Researcher: The target is a phage tail protein. Where does the minibinder sit on it?

Modeller: Across a set of beta strands and their neighbouring loops. All structures and outcomes here are computed predictions, untested by experiment.

Researcher: The target sequence is: MDIDQIIKTAVEPIVPVCVIDVYGGDATDFCVYTYTETPEDFGDDEPRAIRYTVRLHWCFPWKPGVTASPEVKAKKKQLKHALHAAGLTYPTVSSAGDDQWAELVFEAEYIDGDV

The 94-residue starting binder is: QREDLVRRFLQLMDEVKDQIERLLREYPDPEFYERVRKFMEFMRSAREAADDPDFDDDEIYRRYMRFRFRARLFMRTLREKLAELDERRRAAHQ

Modelled complex:
């Protein structure tokens, strides 16, 4: 399995700009994701699975009350559902933005048993 | 006005660079190097923009704010990875 393709396929229909690690372009509405790999389910001293701990940062322009707006709430729900439908655990979401940029962080795991 | 903005822009870049270099010395992990390399390319492009005479003050301000946010985002994700590596190191030394 290709975790990058899984994440991008889930996210790009909702937020088209979706990149790993760092985004240096001009879009004002974008996602940046990172993940770590943890080998698991050892049999015969070899792992039979890899757990990916994924963090997706959805960044968009800030204005008063923006994170409570219907548009943001709907997109947040779409992102949670898309990640879960792609096989990740149902994401937890936290806010990490400031008064210039809004940011919601989606955290979820993906277990790849096809190692 | 412009001179003060450019000075703040360059100062922020230097501060971020210093923080990154400190973290790389503490954790010389190849995955950290690759993430930092991508960010340093972004920062080099931002530094070139700060010196560009074709950009007016509003454009430089927009690029300064963009860099500030992107740098904060990057530094937070890098620190999260560092915290995870620290946890693994402590567990391995038990």
């Amino acid at each position: 399995m290709d975790i990058d393709q899984i994440i991008k396929t889930a996210v790009e229909p909702i937020v088209p700009v979706c990149v790993i690690d760092v985004y240096g372009g001009d879009a004002t509405d974008f996602c940046v994701y990172t993940y770590t790999e943890t080998p698991e389910d050892f049999g015969d001293d070899e792992p039979r699975a890899i757990r990916y701990t994924v963090r997706l940062h959805w960044c968009f322009p800030w204005k008063p009350g923006v994170t409570a707006s219907p548009e943001v709430k709907a997109k947040k729900k779409q992102l949670k559902h898309a990640l879960h439908a792609a096989g990740l655990t149902y994401p937890t979401v936290s806010s990490a933005g400031d008064d210039q940029w809004a940011e919601l962080v989606f955290e979820a795991e993906y277990i790849d048993g096809d190692v | 006005q412009r001179e003060d903005l450019v000075r703040r822009f360059l100062q922020l870049m230097d501060e971020v660079k210093d923080q990154i270099e400190r973290l790389l010395r503490e954790y010389p992990d190849p995955e950290f190097y690759e993430r930092v390399r991508k960010f340093m390319e972004f920062m080099r492009s931002a530094r070139e923009a700060a010196d560009d005479p074709d950009f007016d003050d509003d454009e430089i301000y927009r690029r300064y704010m963009r860099f500030r946010f992107r740098a904060r985002l990057f530094m937070r994700t890098l620190r999260e990875k560092l915290a995870e590596l620290d946890e693994r190191r402590r567990a391995a030394h038990q």

What about changing binder arginine 70 to glutamine and arginine 72 to lysine?

Modeller: Both lie in helix 3. Arg70 hydrogen-bonds to the target backbone at Tyr23, Gly25 and Ala27 and rests against Tyr23 and Phe30; Arg72 forms a salt bridge with target Asp98. Predicted affinity is about unchanged, so the parent sequence stays. Gln70 keeps only the Tyr23 bond and Lys72 keeps the bridge, suggesting Arg70's wider network is dispensable.

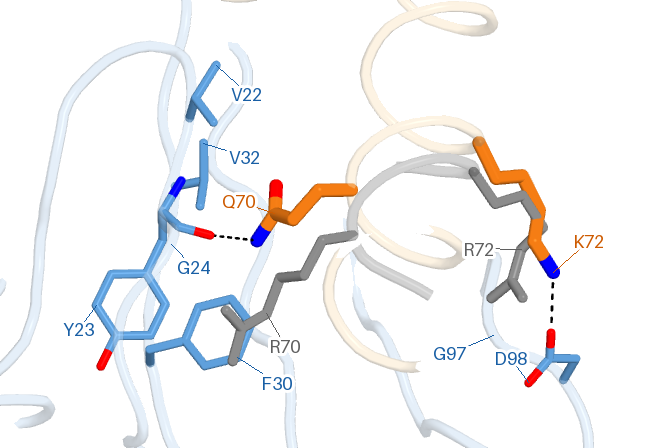
Arginine 70 to glutamine and arginine 72 to lysine near target Tyr23 and Asp98, with old side chains gray, new ones orange and target residues blue. These views use one predicted model apiece and draw its polar contacts as dashes; a bond that most other predictions lack is treated as absent in the text.

Researcher: And methionine 65 to lysine with threonine 77 to asparagine?

Modeller: On helix 3, Met65 touches target Gln100, and Thr77 meets target Thr34 and His57. Predicted affinity rises sharply, and this mutant becomes the parent sequence. Both replacements keep that packing and add hydrogen bonds, Lys65 to Gln100 and Asn77 to His57. Satisfying these polar partners probably helps, though neither substitution can be credited alone.

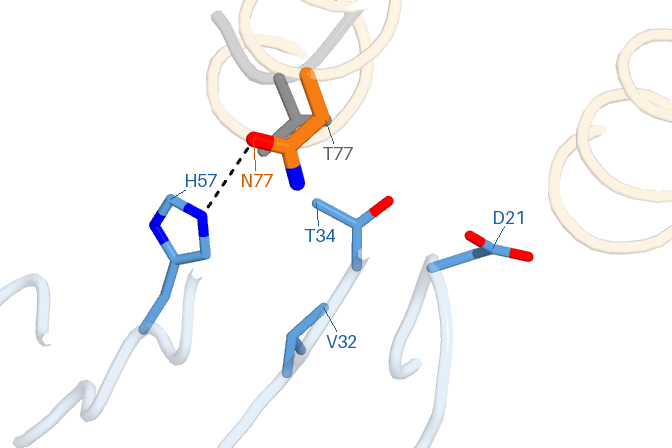
Threonine 77 to asparagine near target Thr34 and His57.

Researcher: Glutamate 31 to glutamine and tyrosine 61 to leucine?

Modeller: Neither Glu31, in helix 2, nor Tyr61, in helix 3, holds a steady target contact. The mutant is a far poorer predicted binder, with no reliable placement. The contacts don't explain why.

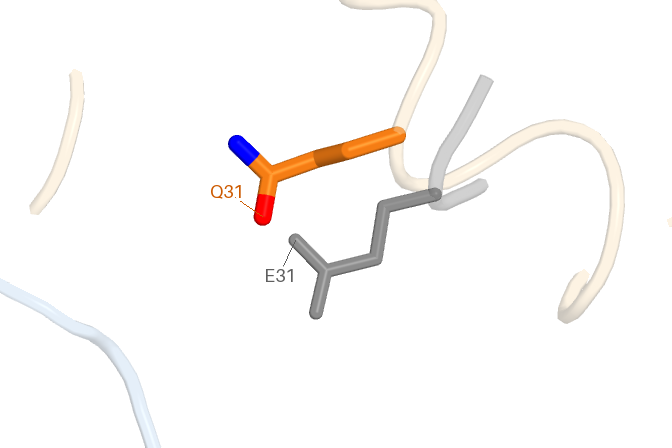
Glutamate 31 to glutamine, with no target residue close enough to draw.

Researcher: What of lysine 38 to methionine, phenylalanine 69 to tyrosine and glutamate 80 to isoleucine?

Modeller: Helix 2's Lys38 grazes target Ile20 through Val22. On helix 3, Phe69 lies against target Cys59 and Trp101, and Glu80 pairs with target Arg55. The predicted loss is large, and the binding geometry becomes uncertain. Removing charges or adding a hydroxyl among nonpolar neighbours could be responsible.

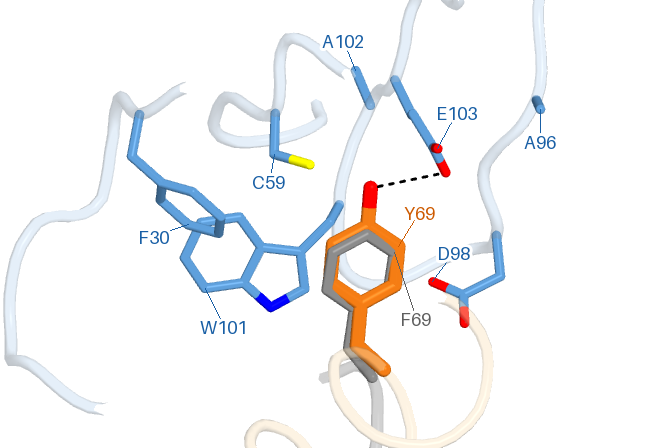
Phenylalanine 69 to tyrosine near target Cys59 and Trp101.

Researcher: Phenylalanine 69 to isoleucine with arginine 72 to alanine?

Modeller: These replace the ring against target Cys59 and Trp101 and the charge facing target Asp98. Predicted affinity falls steeply. No dependable complex emerges, but alanine cannot form a salt bridge, and branched isoleucine may fit poorly.

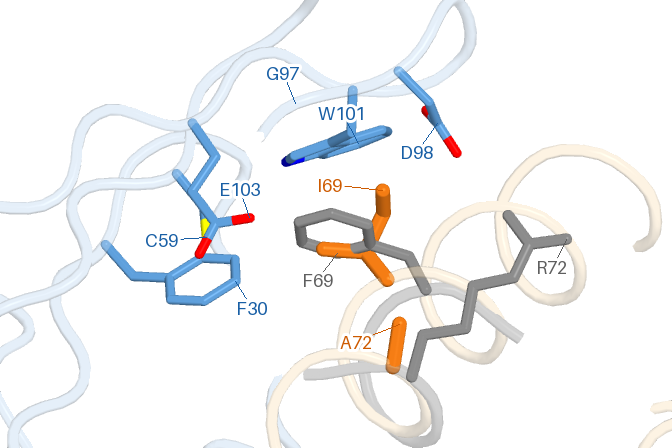
Phenylalanine 69 to isoleucine and arginine 72 to alanine near target Trp101 and Asp98.

Researcher: How about arginine 72 to histidine and glutamate 80 to glutamine?

Modeller: The originals form salt bridges with target Asp98 and Arg55, respectively. The pair is expected to hurt considerably. His72 has no lasting contact and Gln80 only brushes Arg55. Binder Glu84 picks up a bridge to Arg55, apparently too little compensation.

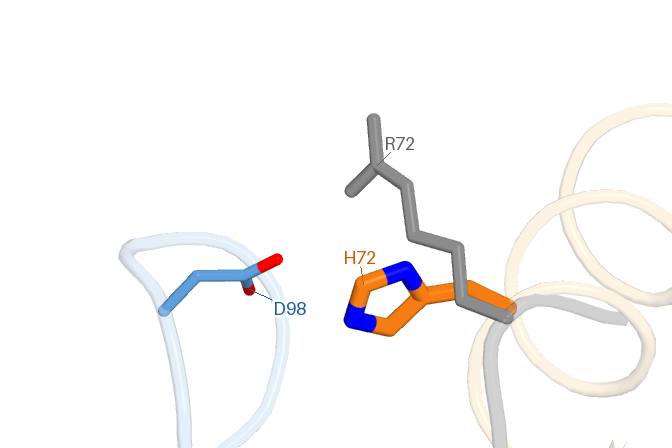
Arginine 72 to histidine near target Asp98.

Researcher: Arginine 66 to alanine and arginine 88 to asparagine?

Modeller: On helix 3, Arg66 engages target Asp26 and the Gly25 backbone, while Arg88 bonds to the target backbone at Glu37. This mutant greatly underperforms in silico. Ala66 loses contact and Asn88 just skims target Thr38, so the shorter side chains probably lack the reach.

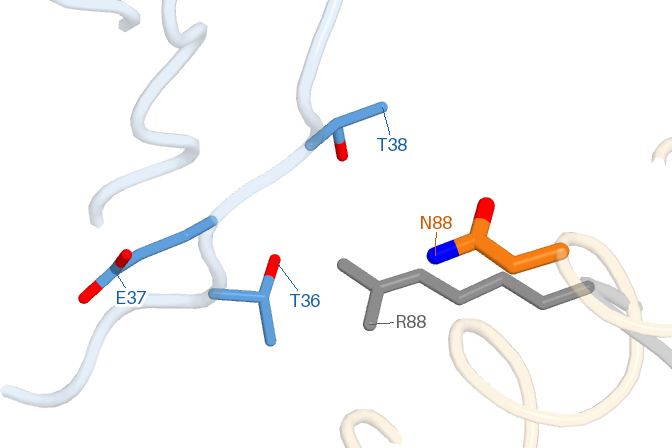
Arginine 88 to asparagine near target Glu37 and Thr38.

Researcher: What about phenylalanine 42 to tyrosine and lysine 65 to tyrosine?

Modeller: Phe42, in helix 2, rests on target Gly24; Lys65 touches and hydrogen-bonds to target Gln100. A large predicted gain makes this the parent sequence. The tyrosines keep the packing, without the Gln100 bond. Binder Arg68 gains salt bridges to target Asp98 and Asp99, although binder Arg66 and Arg70 lose some backbone bonding. The benefit may come indirectly, from better seating against that acidic loop.

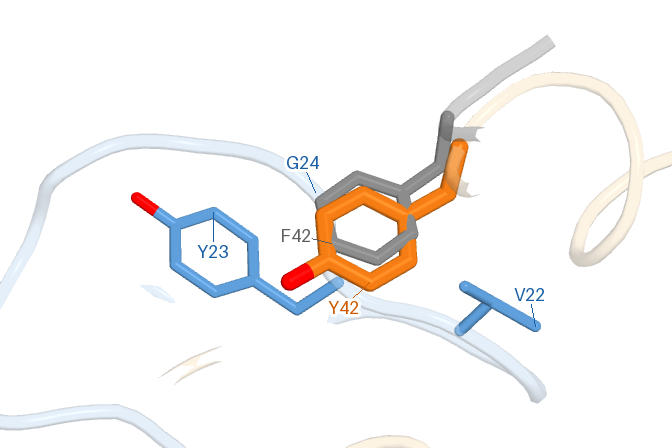
Phenylalanine 42 to tyrosine near target Val22 and Gly24.

Researcher: Glutamate 31 to glutamine, arginine 35 to methionine and phenylalanine 69 to leucine?

Modeller: Glu31 has no stable partner. Helix 2's Arg35 engages target Asp21 and the Tyr35 backbone, and Phe69 now contacts target Cys59, Gly97, Trp101 and Glu103. Predicted affinity falls markedly. Gln31 reaches the target's Glu37 backbone, but Met35 merely rests on Asp21, Leu69 keeps only Trp101, and binder Arg68 loses its bridges. Any of these changes might contribute.

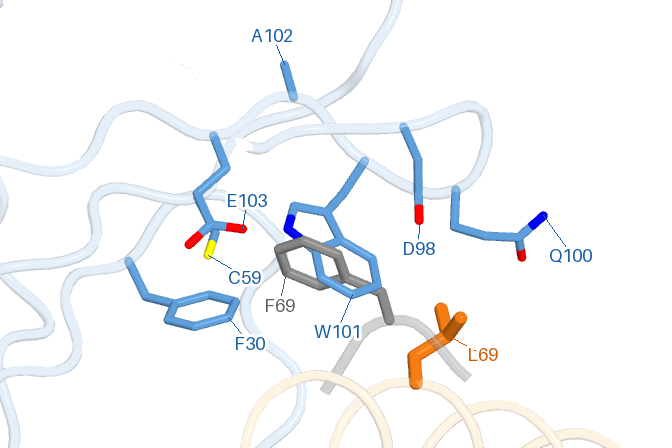
Phenylalanine 69 to leucine near target Cys59, Trp101 and Glu103.

Researcher: And glutamate 31 to glutamine, phenylalanine 69 to leucine and leucine 73 to isoleucine?

Modeller: Besides unpartnered Glu31 and Phe69 against target Trp101, this alters helix 3's Leu73, which lies on target His57. It is a much poorer predicted binder. Leu69 keeps target Cys59 and Trp101, and Ile73 adds target Glu103. Binder Lys38 and Arg68 lose bridges to target Asp21 and Asp99, respectively, perhaps reflecting a shifted fit.

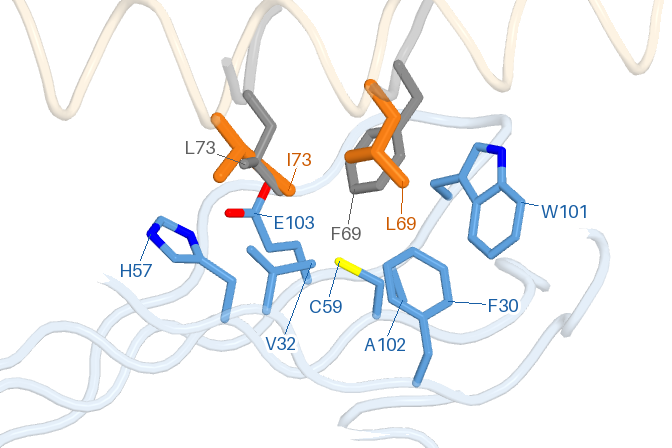
Phenylalanine 69 to leucine and leucine 73 to isoleucine near target Trp101 and His57.

Researcher: Lysine 38 to arginine, phenylalanine 39 to methionine and arginine 70 to glutamine?

Modeller: Lys38 pairs with target Asp21, neighbouring Phe39 touches target Val22, and Arg70 bonds to the target backbone at Tyr23 and Gly25. Predicted affinity holds roughly level, and the parent sequence stays. Arg38 keeps the bridge, Met39 the Val22 contact and Gln70 the Tyr23 bond, which probably explains the tolerance.

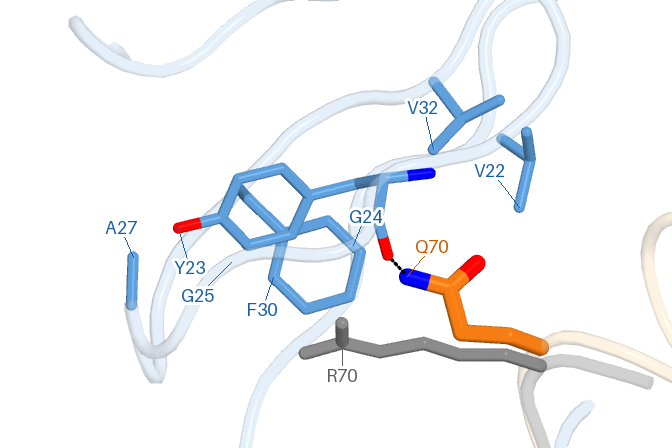
Arginine 70 to glutamine near target Val22, Tyr23 and Phe30.

Researcher: What of tyrosine 42 to isoleucine, arginine 63 to leucine and phenylalanine 69 to leucine?

Modeller: Tyr42 covers target Gly24, helix 3's Arg63 grazes target Asp26, and Phe69 occupies the target's Trp101 patch. The result is a large predicted loss, with no trustworthy arrangement. Removing both rings together may cost too much packing.

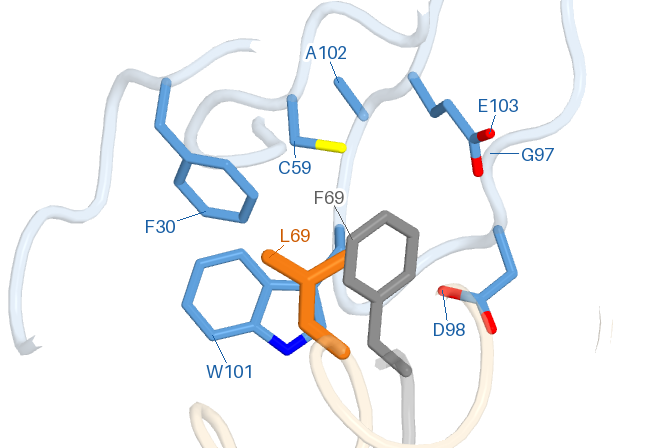
Phenylalanine 69 to leucine near target Cys59 and Trp101.

Researcher: Arginine 63 to glutamine, arginine 76 to histidine and lysine 81 to asparagine?

Modeller: Along helix 3, these respectively brush target Asp26, pair with Glu103 and lean on Thr36. The mutant underperforms badly in silico, and its placement is unresolved. Shorter side chains may fail to reach the target's strands.

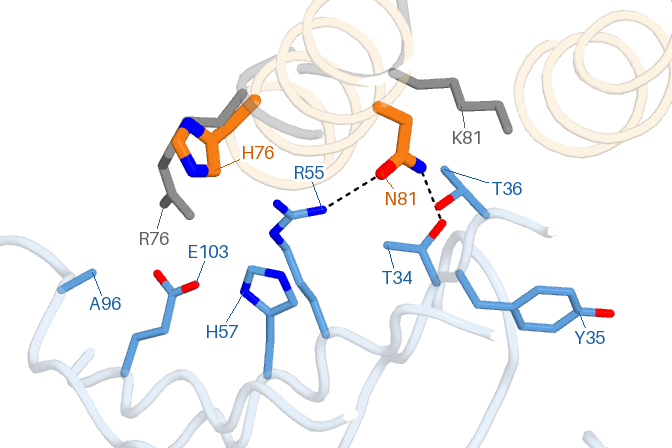
Lysine 81 to asparagine and arginine 76 to histidine near target Thr36 and Glu103.

Researcher: Tyrosine 65 to tryptophan, phenylalanine 69 to leucine and arginine 72 to asparagine?

Modeller: Their target partners include Gln100, Trp101 and Asp98, respectively. The combination is expected to hurt greatly. New contacts can't be assigned, though losing the positive charge beside Asp98 is a plausible cause.

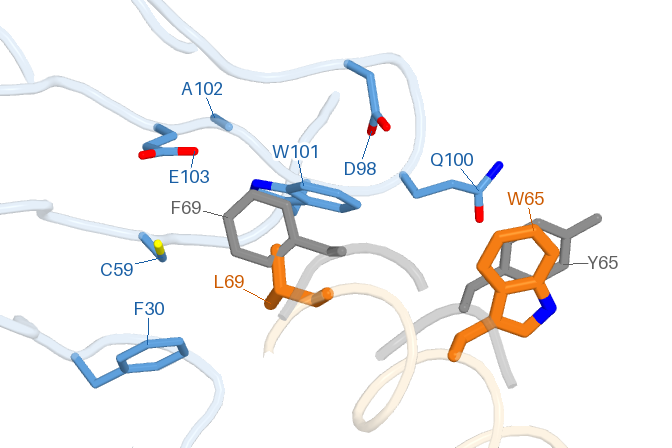
Phenylalanine 69 to leucine and tyrosine 65 to tryptophan near target Trp101 and Gln100.

Researcher: How about phenylalanine 69 to tyrosine with leucine 73 to alanine?

Modeller: Phe69 sits against the target's Trp101 patch, and Leu73 against its His57. Predicted affinity falls heavily, leaving no convincing bound structure. Alanine may leave a gap, and tyrosine's hydroxyl may be hard to accommodate.

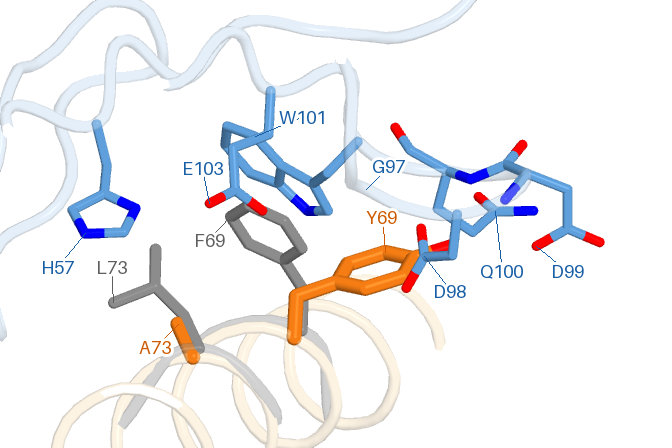
Phenylalanine 69 to tyrosine and leucine 73 to alanine, overlaid on the earlier design's pose, near target His57 and Trp101.

Researcher: Glutamate 31 to glutamine and arginine 66 to methionine?

Modeller: Glu31 lacks a steady partner, while Arg66 pairs with target Asp26. The predicted loss is large. Gln31 stays unpartnered, Met66 settles on target Trp101, and binder Lys38 loses its bridge to target Asp21. Lost charge pairing may matter, but every mutant carrying Gln31 has fared poorly, so blame is uncertain.

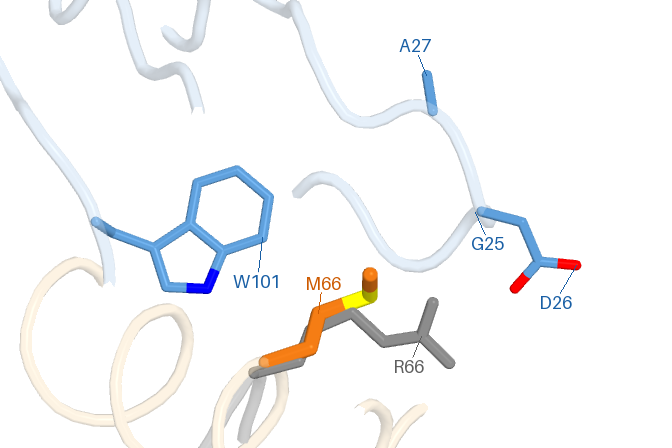
Arginine 66 to methionine near target Asp26 and Trp101.

Researcher: Arginine 68 to leucine, arginine 70 to histidine and arginine 72 to glutamate?

Modeller: Arg68 pairs with target Asp98 and Asp99, Arg72 with Asp98, and Arg70 holds the target's Tyr23 loop. This is a far poorer predicted binder, with no clear docking position. Glutamate probably repels the acidic loop, which also loses its positive partners.

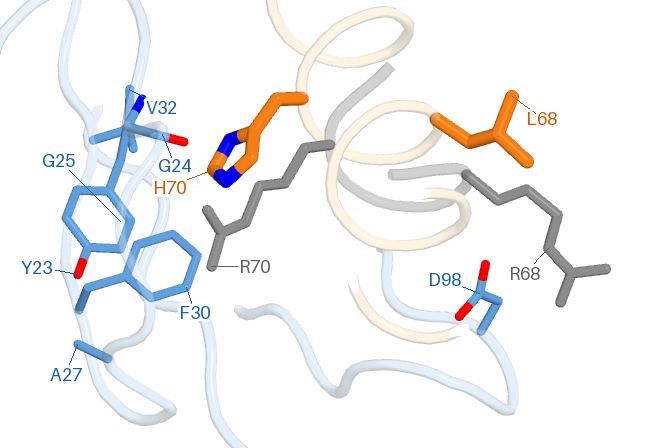
Arginine 70 to histidine and arginine 68 to leucine near target Tyr23 and Asp98.

Researcher: Arginine 35 to methionine, lysine 38 to arginine and arginine 70 to methionine?

Modeller: Arg35 and Lys38 both pair with target Asp21; Arg70 bonds to the target's loop backbone and touches its Tyr23 and Phe30. The mutant outperforms in silico and becomes the parent sequence. Met35 rests on Asp21, while Arg38 maintains the bridge and touches target Ile20. Met70 trades hydrogen bonds for packing against target Val22, Phe30 and Val32. That hydrophobic patch plausibly suits methionine, though its effect isn't isolated.

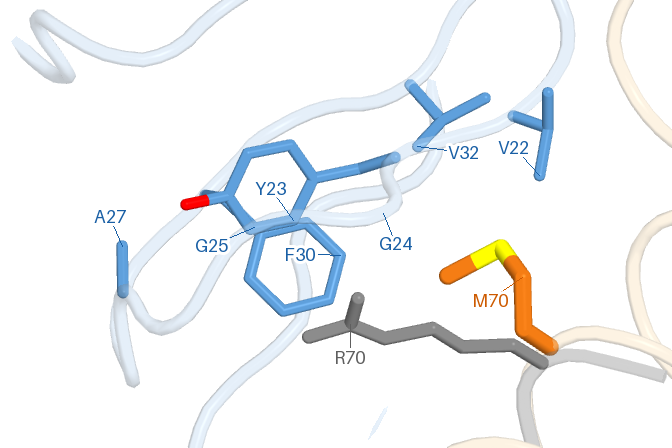
Arginine 70 to methionine near target Val22, Phe30 and Val32.

Researcher: And arginine 66 to methionine, phenylalanine 69 to leucine and leucine 85 to valine?

Modeller: Arg66 now bonds to the target backbone from Gly25 to Ala27, Phe69 covers the target's Trp101 patch, and helix 3's Leu85 has no regular contact. Predicted affinity is essentially unchanged, so the parent sequence stays. Met66 nestles against target Tyr23, Phe30 and Trp101, Leu69 keeps Cys59 and Trp101, and binder Arg62 takes up a Gly25 bond. These contacts may offset the smaller side chain at 69.

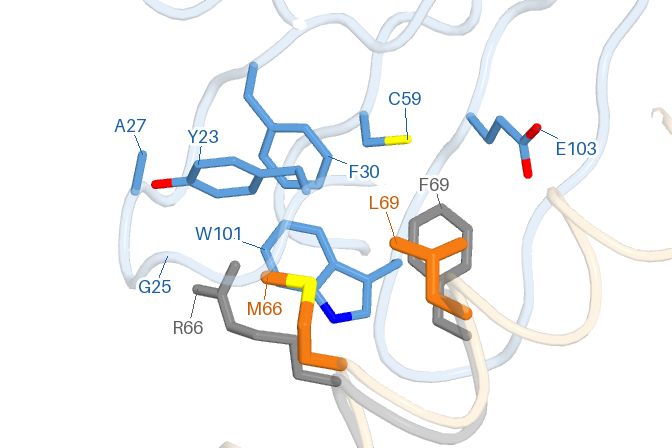
Arginine 66 to methionine and phenylalanine 69 to leucine near target Tyr23, Phe30 and Trp101.

Researcher: Which design is best overall?

Modeller: The one carrying Met35, Arg38, Tyr42, Tyr65, Met70 and Asn77, a far better predicted binder than the start, with a confidently modelled interface: QREDLVRRFLQLMDEVKDQIERLLREYPDPEFYEMVRRFMEYMRSAREAADDPDFDDDEIYRRYYRFRFMARLFMRNLREKLAELDERRRAAHQ

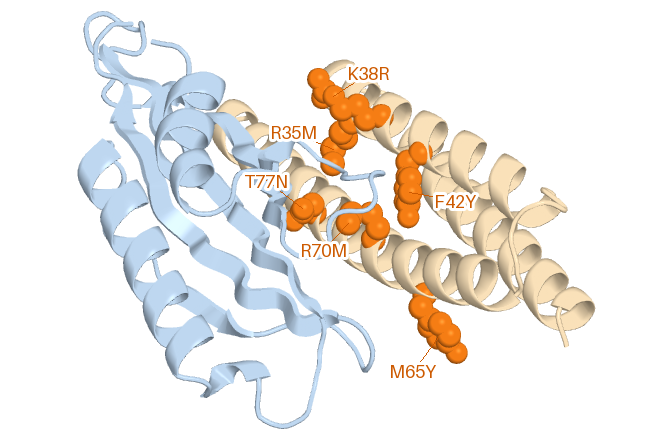
The final complex, with the target pale blue, the binder pale orange and side chains that differ from the start as orange spheres.

Researcher: What does this target want from a binder?

Modeller: Substitutions came in groups, so individual preferences are inferences. The predictions favor a nonpolar centre on helix 3: Phe69 against target Cys59 and Trp101, Met70 against Val22, Phe30 and Val32, and Leu73 against His57. Around it they favor positive side chains, at binder 38 for target Asp21, at 68 and 72 for the Asp98 loop, and at 76 for Glu103. They also favor tyrosines at binder 42 and 65, asparagine at 77 to hydrogen-bond with target His57, and glutamate at 80 near target Arg55.

They disfavor removing or reversing the positive charge facing the acidic loop, and shortening several contacting side chains together. Glutamine at binder 31 appears only in large predicted losses, as does replacing Phe69, except when leucine there accompanies Met66 and Val85 in the final design's background.